# Nanobody mutations at the surface of a bacterial VOC family protein

The target was a bacterial protein of the vicinal oxygen chelate (VOC) family, or possibly one domain of it. The site combined strands and neighbouring loops, offering hydrophobic side chains, accessible backbone and several arginines.

Target sequence: MQVSKDSIDLGIIVTDEKAAVGFYRDTLGLEWEGELALPGGRMYRLKCGTTVIKLVKLERTPTAKPEPGGPMRGLGYRYFTISVPDIRGLVAQLEAKGVRPTVPVTEFRPGVTIAMVTDPEGNTIEFLQNT

Starting nanobody (VHH, 124 residues): QVQLQESGGGLVQTGGSLRLSCKASGRTFDIFLMAWSRQAPGKQREFVASILLVNGTAYYSGSVKGRFTVSRDNAKETVYLQMNDLKPEDSAVYYCAAILVRTNPYSRDDYRYWGRGTQVTVSS

Computed backbone of the complex, before any changes:
């Protein structure tokens, strides 16, 4: 397999597109790329480096929920990681905006510091700083 | 709330061994990570080792890798630090920490807890 892009994109089905866009664009400060209509829904696109985070609002909201229990207590897609240059500064800004971490800023292993938050749908986001 | 009790510190000669224990009590089910840190006089607290409680995966600082081993006993809610081939530069107060996952983002509970520390002194 050959890839034409060095990053994957991420699709997130959301129940509240205003809350989701508000979080990713305004709270995290990700770059707005645009929105487009889909068969049966609408996609809102945010850039995270070369990755596109695709927030998808379906006309018919699904009733199935992801497995509960946080990032380590269920199978499947449990979290994604955003590498950042200043994790302590970022988490301080998020806390000031009312985003409370689910895992505090922690040196996980030598030279690797993490923190975790949830988005409005309850999906886990890991921030990671290499030093 | 989580309470942490370190034990096993003391005086040992260069090349010797010690085993530190950290017993956790209280809300221990939510603990994500246990870690050992140390602080020598006049120095900042530094990472020594960590262990994920879900699967026992362990990480070590470069200065202790190969000499120290962290392990867990979930039935006793205890994490151990086996310290072998001790050197004078290993002398410090050793602290246990517990990092919890906050499952309710509106909870006012702390999610990082520290023990009181145990002194390790390595003589020449």
């Amino acid at each position: 397999m050959q890839v034409s892009k060095d990053s994957i994109d991420l699709g997130i089905i959301v129940t509240d597109e205003k809350a989701a866009v508000g979080f990713y664009r305004d709270t995290l400060g990700l770059e707005w790329e645009g929105e487009l209509a889909l068969p049966g829904g609408r996609m809102y696109r945010l850039k995270c480096g070369t990755t596109v985070i695709k927030l998808v609002k379906l006309e018919r909201t699904p009733t199935a929920k992801p497995e509960p229990g946080g990032p380590m207590r269920g199978l499947g897609y449990r979290y994604f990681t955003i590498s950042v240059p200043d994790i302590r500064g970022l988490v301080a800004q998020l806390e000031a905006k009312g985003v409370r971490p689910t895992v505090p800023v922690t040196e996980f292993r030598p030279g690797v510091t993490i923190a975790m938050v949830t988005d409005p749908e309850g999906n886990t986001i890991e921030f990671l700083q290499n030093t | 709330q989580v309470q942490l009790q370190e034990s096993g510190g003391g005086l040992v000669q260069t090349g010797g061994s010690l085993r530190l224990s950290c017993k956790a009590s209280g809300r221990t089910f939510d603990i994500f990570l246990m870690a050992w840190s140390r602080q020598a006089p006049g120095k900042q607290r530094e990472f020594v080792a960590s262990i994920l409680l879900v699967n026992g995966t362990a990480y070590y600082s470069g200065s202790v890798k190969g000499r120290f081993t962290v392990s867990r006993d979930n039935a006793k809610e205890t994490v151990y630090l086996q310290m072998n081939d001790l050197k004078p530069e290993d002398s410090a107060v050793y602290y246990c920490a517990a990092i919890l996952v906050r499952t309710n983002p509106y909870s006012r509970d702390d999610y990082r807890y520290w023990g009181r520390g145990t002194q390790v002194t390595v003589s020449s």

At the outset, nanobody F32, L33, L52 and Y59 surrounded target F108, while CDR3 followed target residues R100 to T106. Below, residues belong to the nanobody unless marked as the target's. All structures and binding effects were computed, so they are plausible estimates rather than measurements.

## 1. Y59->P/V101->P/P105->L/Y106->R

Y59 lay against target F108 and R109, V101 grazed target T102 and V103, and the backbones of P105 and Y106 hydrogen-bonded to target R100. With these mutations, predicted affinity was lower than for the starting design. The candidate could not be placed reliably. Proline restricts the backbone and lacks an amide hydrogen, so the new prolines may have distorted CDR2 or CDR3.

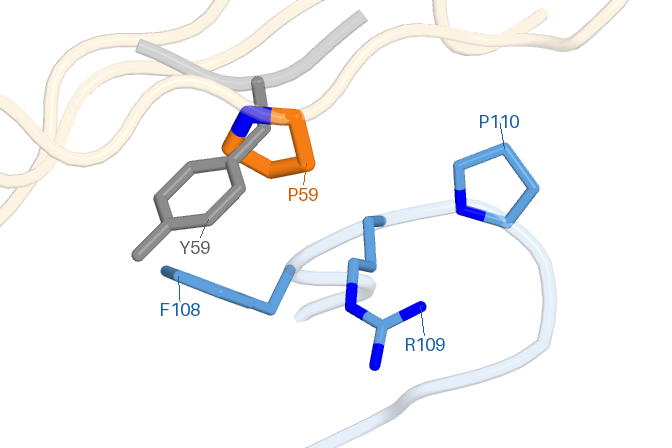
Y59->P near target F108, R109 and P110, with the old side chain gray, the new one orange and target residues blue. In every panel, a dashed line is a polar contact in that particular model; only those that persist from model to model count as bonds in the text.

## 2. L52->H/Y59->Q/L100->N/S107->Y

L52 and Y59 flanked target F108, L100 brushed target T102 to P104, and the S107 backbone bonded to target R100. Computed binding went down sharply. No dependable binding geometry emerged, although replacing three largely nonpolar side chains with polar ones plausibly cost hydrophobic packing.

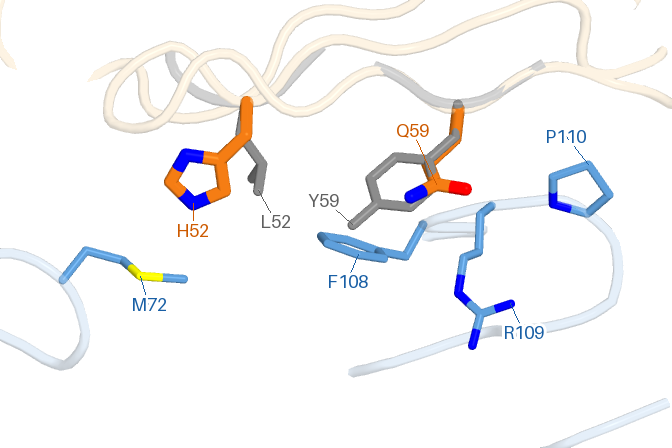
Y59->Q/L52->H laid onto the earlier design's pose, near target M72, F108, R109 and P110.

## 3. Y111->G

In CDR3, Y111 rested on target P101, T102, V103 and P104. Removing its side chain was predicted to boost binding, and this candidate became the working design. G111 only skimmed target P104, but V54 now met target M72 and the D109 backbone bonded to target R100. Despite its contacts, the bulky ring may have kept the nanobody from settling into a better fit.

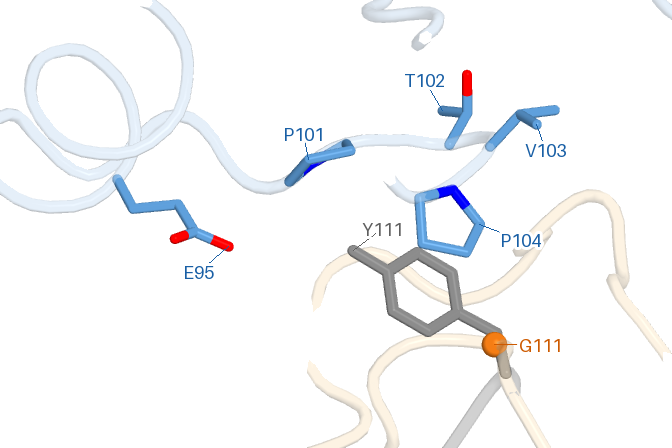
Y111->G beside target E95 and P101 to P104.

## 4. D30->N/Y106->S/D109->Q

Neither D30 nor, by now, Y106 had a persistent target contact, while D109 bonded through its backbone to target R100. Predicted affinity was higher, and all three mutations were carried forward. N30 and S106 made no lasting contact, and Q109 only grazed target R100, so contacts did not explain the gain. Nor did simple charge pairing, since two acids were removed from a binder facing several arginines.

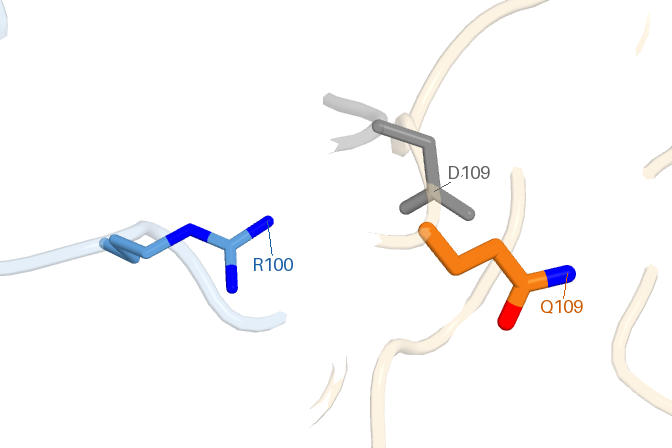
D109->Q beside target R100.

## 5. L53->M

L53 sat in CDR2 without consistently touching the target. Computed binding was essentially unchanged, and the working design stayed as it was. Methionine found no partner either, as might be expected of a conservative exchange outside the contact surface.

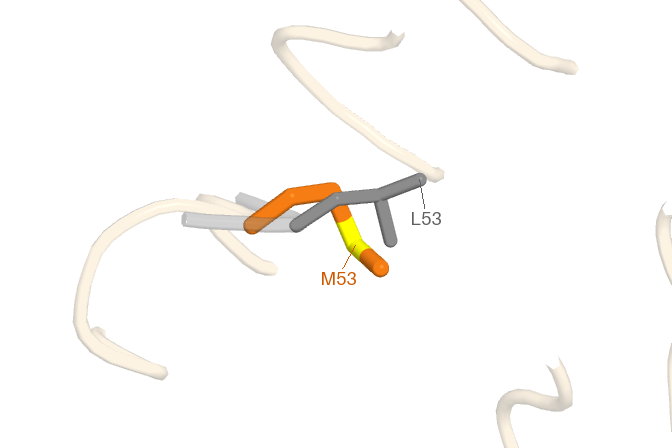
L53->M, with no target residue near enough to draw.

## 6. F29->S/L53->M/T57->A/T103->L

The F29 backbone hydrogen-bonded to target R73, whereas L53, T57 and T103 had no stable partners. The predicted effect was positive, making this the working design. S29 only brushed target R73, and M53 and A57 remained uninvolved, but L103 settled against target G70. F32 also reached target M116, and the P105 backbone bonded to target R100. Leucine could have helped by covering the backbone that glycine leaves exposed, though this candidate did not isolate its contribution.

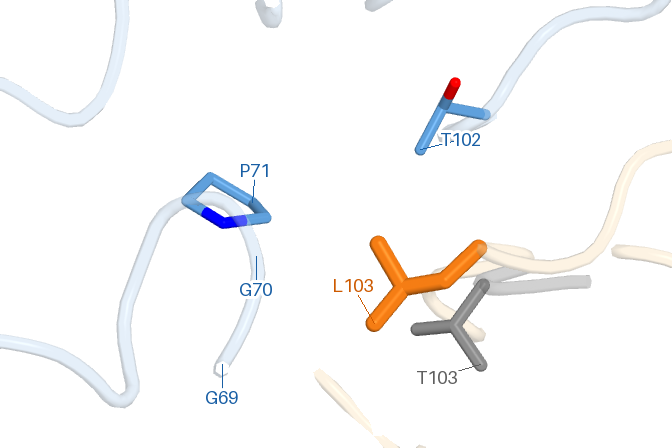
T103->L near target G69, G70, P71 and T102.

## 7. I31->W/S107->Q/R112->H

I31 lightly touched target R73, the S107 backbone bonded to target R100, and R112 bonded to the backbone of target V105. The candidate was expected to be a much weaker binder and was dropped. Tryptophan added no real contact, both hydrogen bonds disappeared, and V101 lost its packing against target P71 and V103. Together, these losses suggested that CDR3 had shifted.

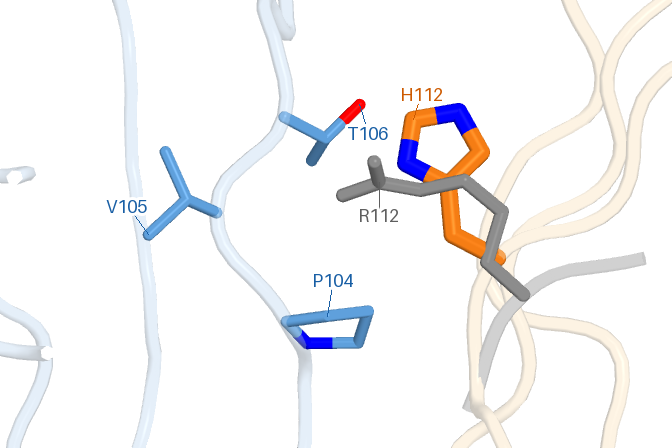
R112->H beside target P104, V105 and T106.

## 8. F32->E/S50->R/V101->F/G111->L

F32 nestled among target M72, V103, F108, I114 and M116, and S50 bonded to the target F108 backbone. V101 contacted target P71 and V103, while G111 skimmed target P104. Predicted affinity was far lower. R50 kept the hydrogen bond and F101 and L111 gained contacts, but E32 merely grazed target M72 and R73, and Y59 came away from target F108. Putting a carboxylate where a ring had filled a hydrophobic patch was the likeliest cause, though not tested alone.

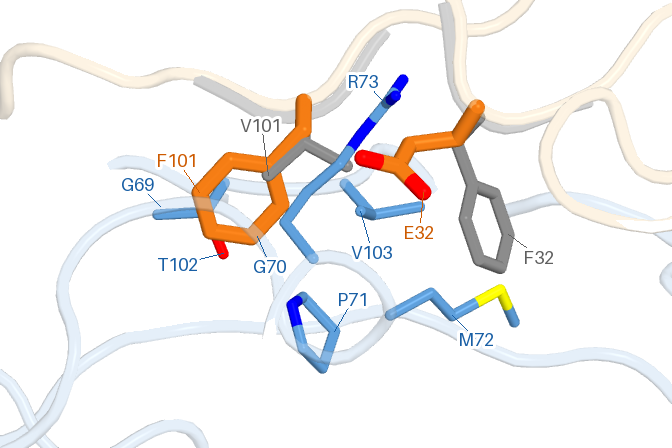
V101->F/F32->E near target G69 to R73, T102 and V103.

## 9. I99->V/S106->H/S107->V

I99 lay against target P104 and T106; S106 brushed target R100, to which the S107 backbone bonded. The predicted effect was neutral, and the mutations were not kept. V99 preserved the packing, while H106 had no regular partner. Positions 105 and 107 lost their bonds to target R100, perhaps offset by new ones from the N104 backbone to that arginine and from R112 to target T106.

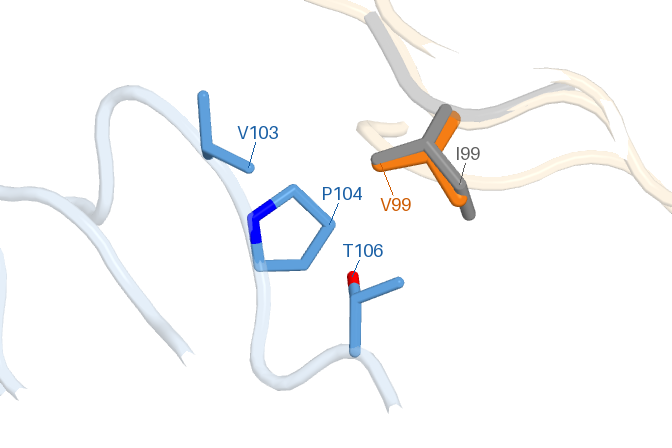
I99->V beside target V103, P104 and T106.

## 10. L103->R

L103 covered target G70. Substituting arginine was predicted to diminish binding, so leucine stayed. R103 formed no sustained contact, supporting the inference that a nonpolar side chain suited this target loop better than a flexible, charged one that is costly to remove from water.

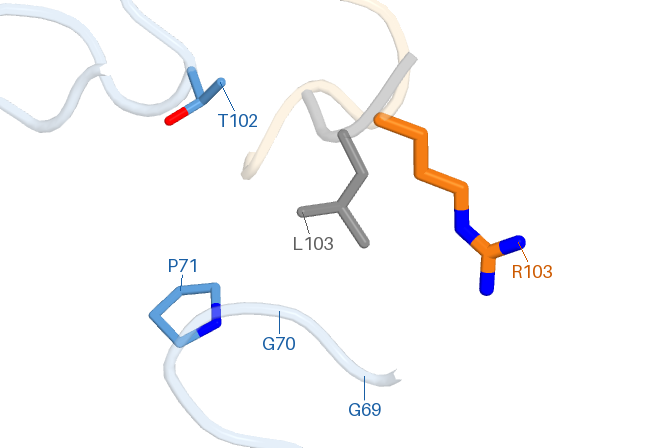
L103->R near target G69, G70, P71 and T102.

## 11. S106->Y

This mutation restored the original tyrosine where serine made glancing contact with target R100. Predicted affinity held roughly level, and serine was retained. Y106 did not engage the target, suggesting that this position had contributed little to the gain in candidate 4.

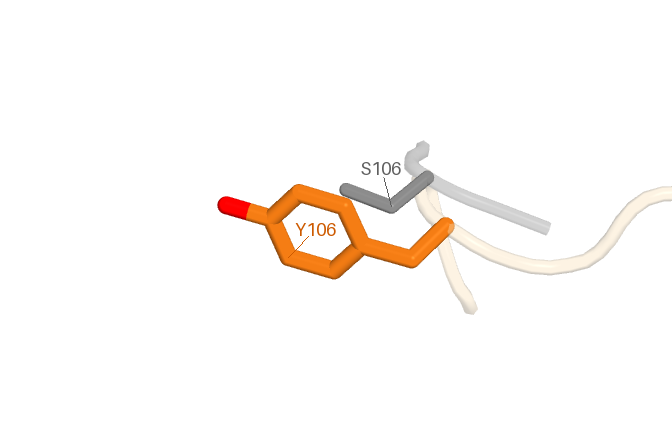
S106->Y, with no target residue close enough to show.

## 12. S29->L/V54->I/R102->Y

S29 grazed target R73 and V54 contacted target M72. R102 hydrogen-bonded to the target P101 backbone and paired backbone to backbone with target T102, while lying near the like charge of target R100. The predicted effect was strongly negative. L29 and I54 kept similar contacts and Y102 retained the backbone pairing, but the bond to target P101 vanished, as did that between S107 and target R100. Arginine's anchoring may have outweighed any charge repulsion.

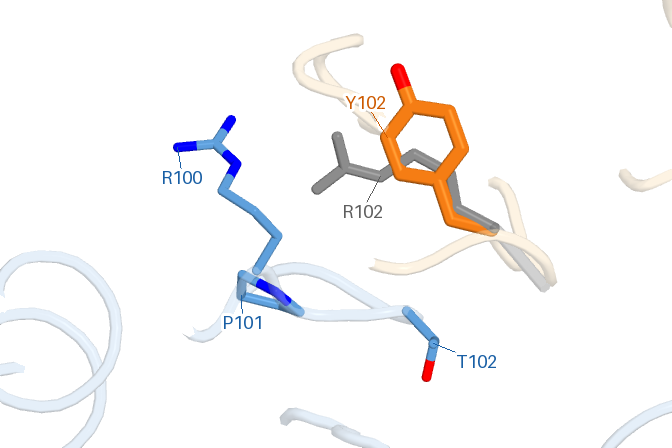
R102->Y beside target R100, P101 and T102.

## 13. S29->T/I99->G/L100->F/G111->N

I99 rested on target P104 and T106. The other contacts were marginal: S29 with target R73, L100 with target T102 to P104, and G111 with target P104. Computed binding went down steeply. Without a trustworthy pose the cause remained uncertain, but removing the side chain at 99 while enlarging others could have disorganized CDR3.

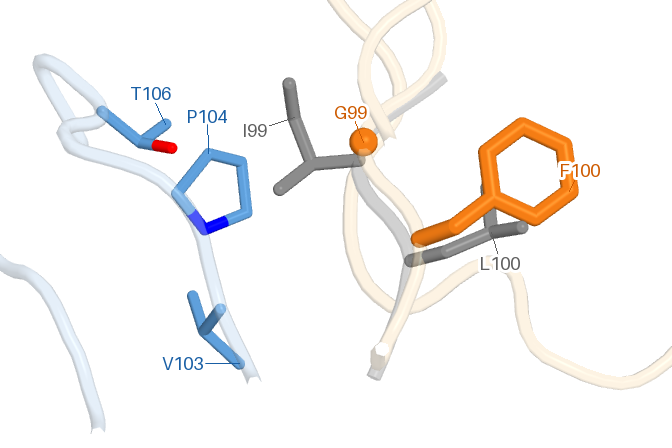
I99->G/L100->F near target V103, P104 and T106.

## 14. S50->G/Q109->R/R112->K

S50 and R112 hydrogen-bonded to the backbones of target F108 and V105, respectively, and Q109 brushed target R100. These mutations were predicted to diminish binding greatly. G50 and R109 had no lasting contacts, and K112 only skimmed target P104 to T106. Losing the serine hydroxyl may have mattered, as may adding positive charge near target R100.

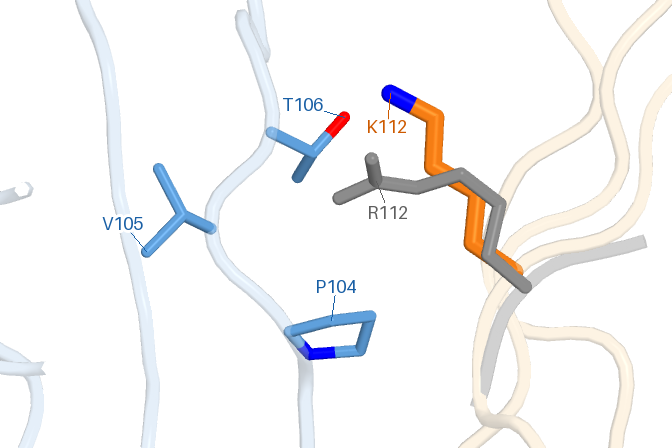
R112->K beside target P104, V105 and T106.

## 15. R112->M

Here R112, bonded to the target V105 backbone, was mutated alone. Computed binding scarcely moved, and arginine remained. Methionine packed against target P104, apparently compensating for the missing hydrogen bond. That bond's loss was therefore unlikely to explain candidates 7 and 14 by itself.

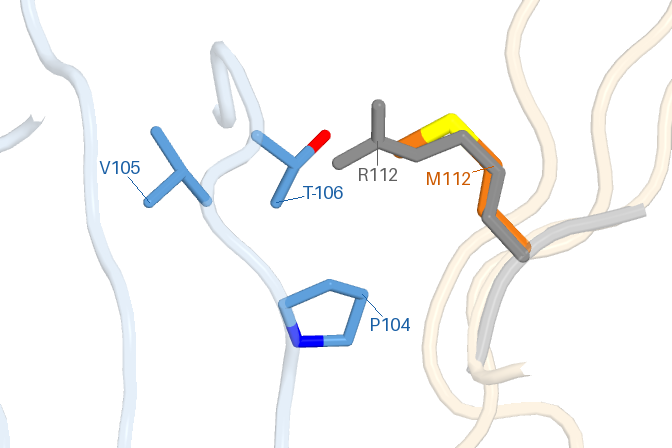
R112->M beside target P104, V105 and T106.

## 16. R108->Q

R108 made only slight contact with target R100. The candidate was expected to bind about as well as the working design and was not adopted. Q108 touched the same residue just as lightly, suggesting that repulsion between these arginines had been minor.

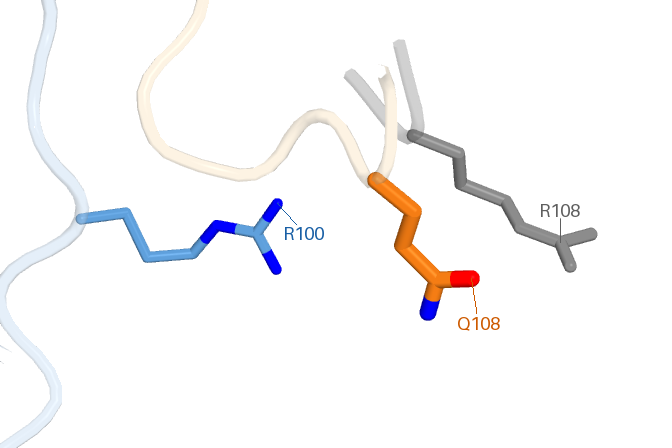
R108->Q beside target R100.

## 17. L52->I/N104->I/G111->A

L52 bridged target M72 and F108, while N104 and G111 grazed target R100 and P104, respectively. Predicted affinity was lower. A111 packed against target P104, but I52 lost target M72 and I104 had no stable partner. F32 also lost target M116, and P105 its bond to target R100. Isoleucine's branching at 52 or extra bulk at 111 may have altered the fit.

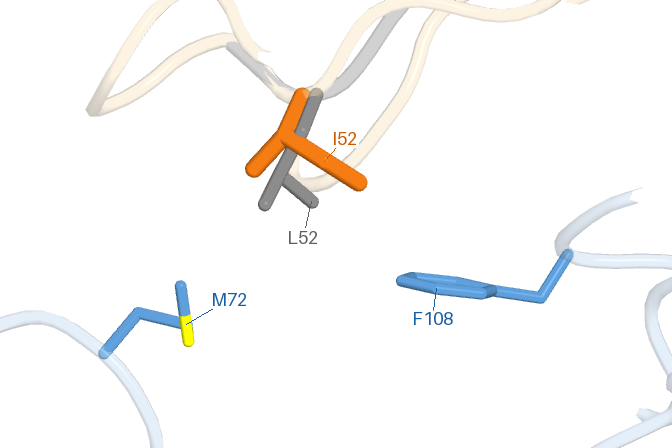
L52->I beside target M72 and F108.

## The final design and what the predictions favored

Candidate 6 was the best overall, carrying F29->S/D30->N/L53->M/T57->A/T103->L/Y106->S/D109->Q/Y111->G. It was expected to be a much stronger binder than the starting design, with moderate confidence in its modelled interface.

Final sequence: QVQLQESGGGLVQTGGSLRLSCKASGRTSNIFLMAWSRQAPGKQREFVASILMVNGAAYYSGSVKGRFTVSRDNAKETVYLQMNDLKPEDSAVYYCAAILVRLNPSSRQDGRYWGRGTQVTVSS

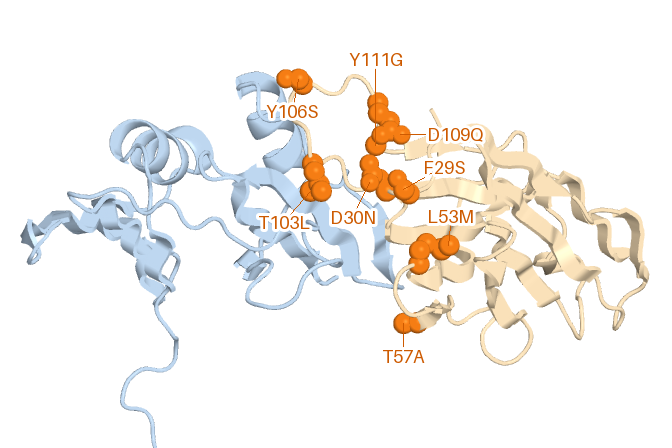
The final complex, with the target pale blue, the nanobody pale orange and side chains differing from the start as orange spheres.

The predictions favored aromatic and aliphatic side chains around target F108 and M72, supplied by F32, L33, L52, V54 and Y59. Beside them, F47 covered target E107, R109 and P110, and S50 offered a hydrogen bond to target backbone. In CDR3, the favored design placed aliphatic residues at 99, 101 and 103, used R102 to grip target backbone, and presented its own backbone to target R100. Glycine was preferred to tyrosine at 111, while 112 accepted arginine or methionine, and positions 53, 106 and 108 tolerated the single mutations tried.

The predictions argued against arginine at 103. Less directly, because the mutations came in groups, they also disfavored charged or polar replacements at 32, 52 and 59, proline at 59 or 101, glycine at 50 or 99, and tyrosine at 102.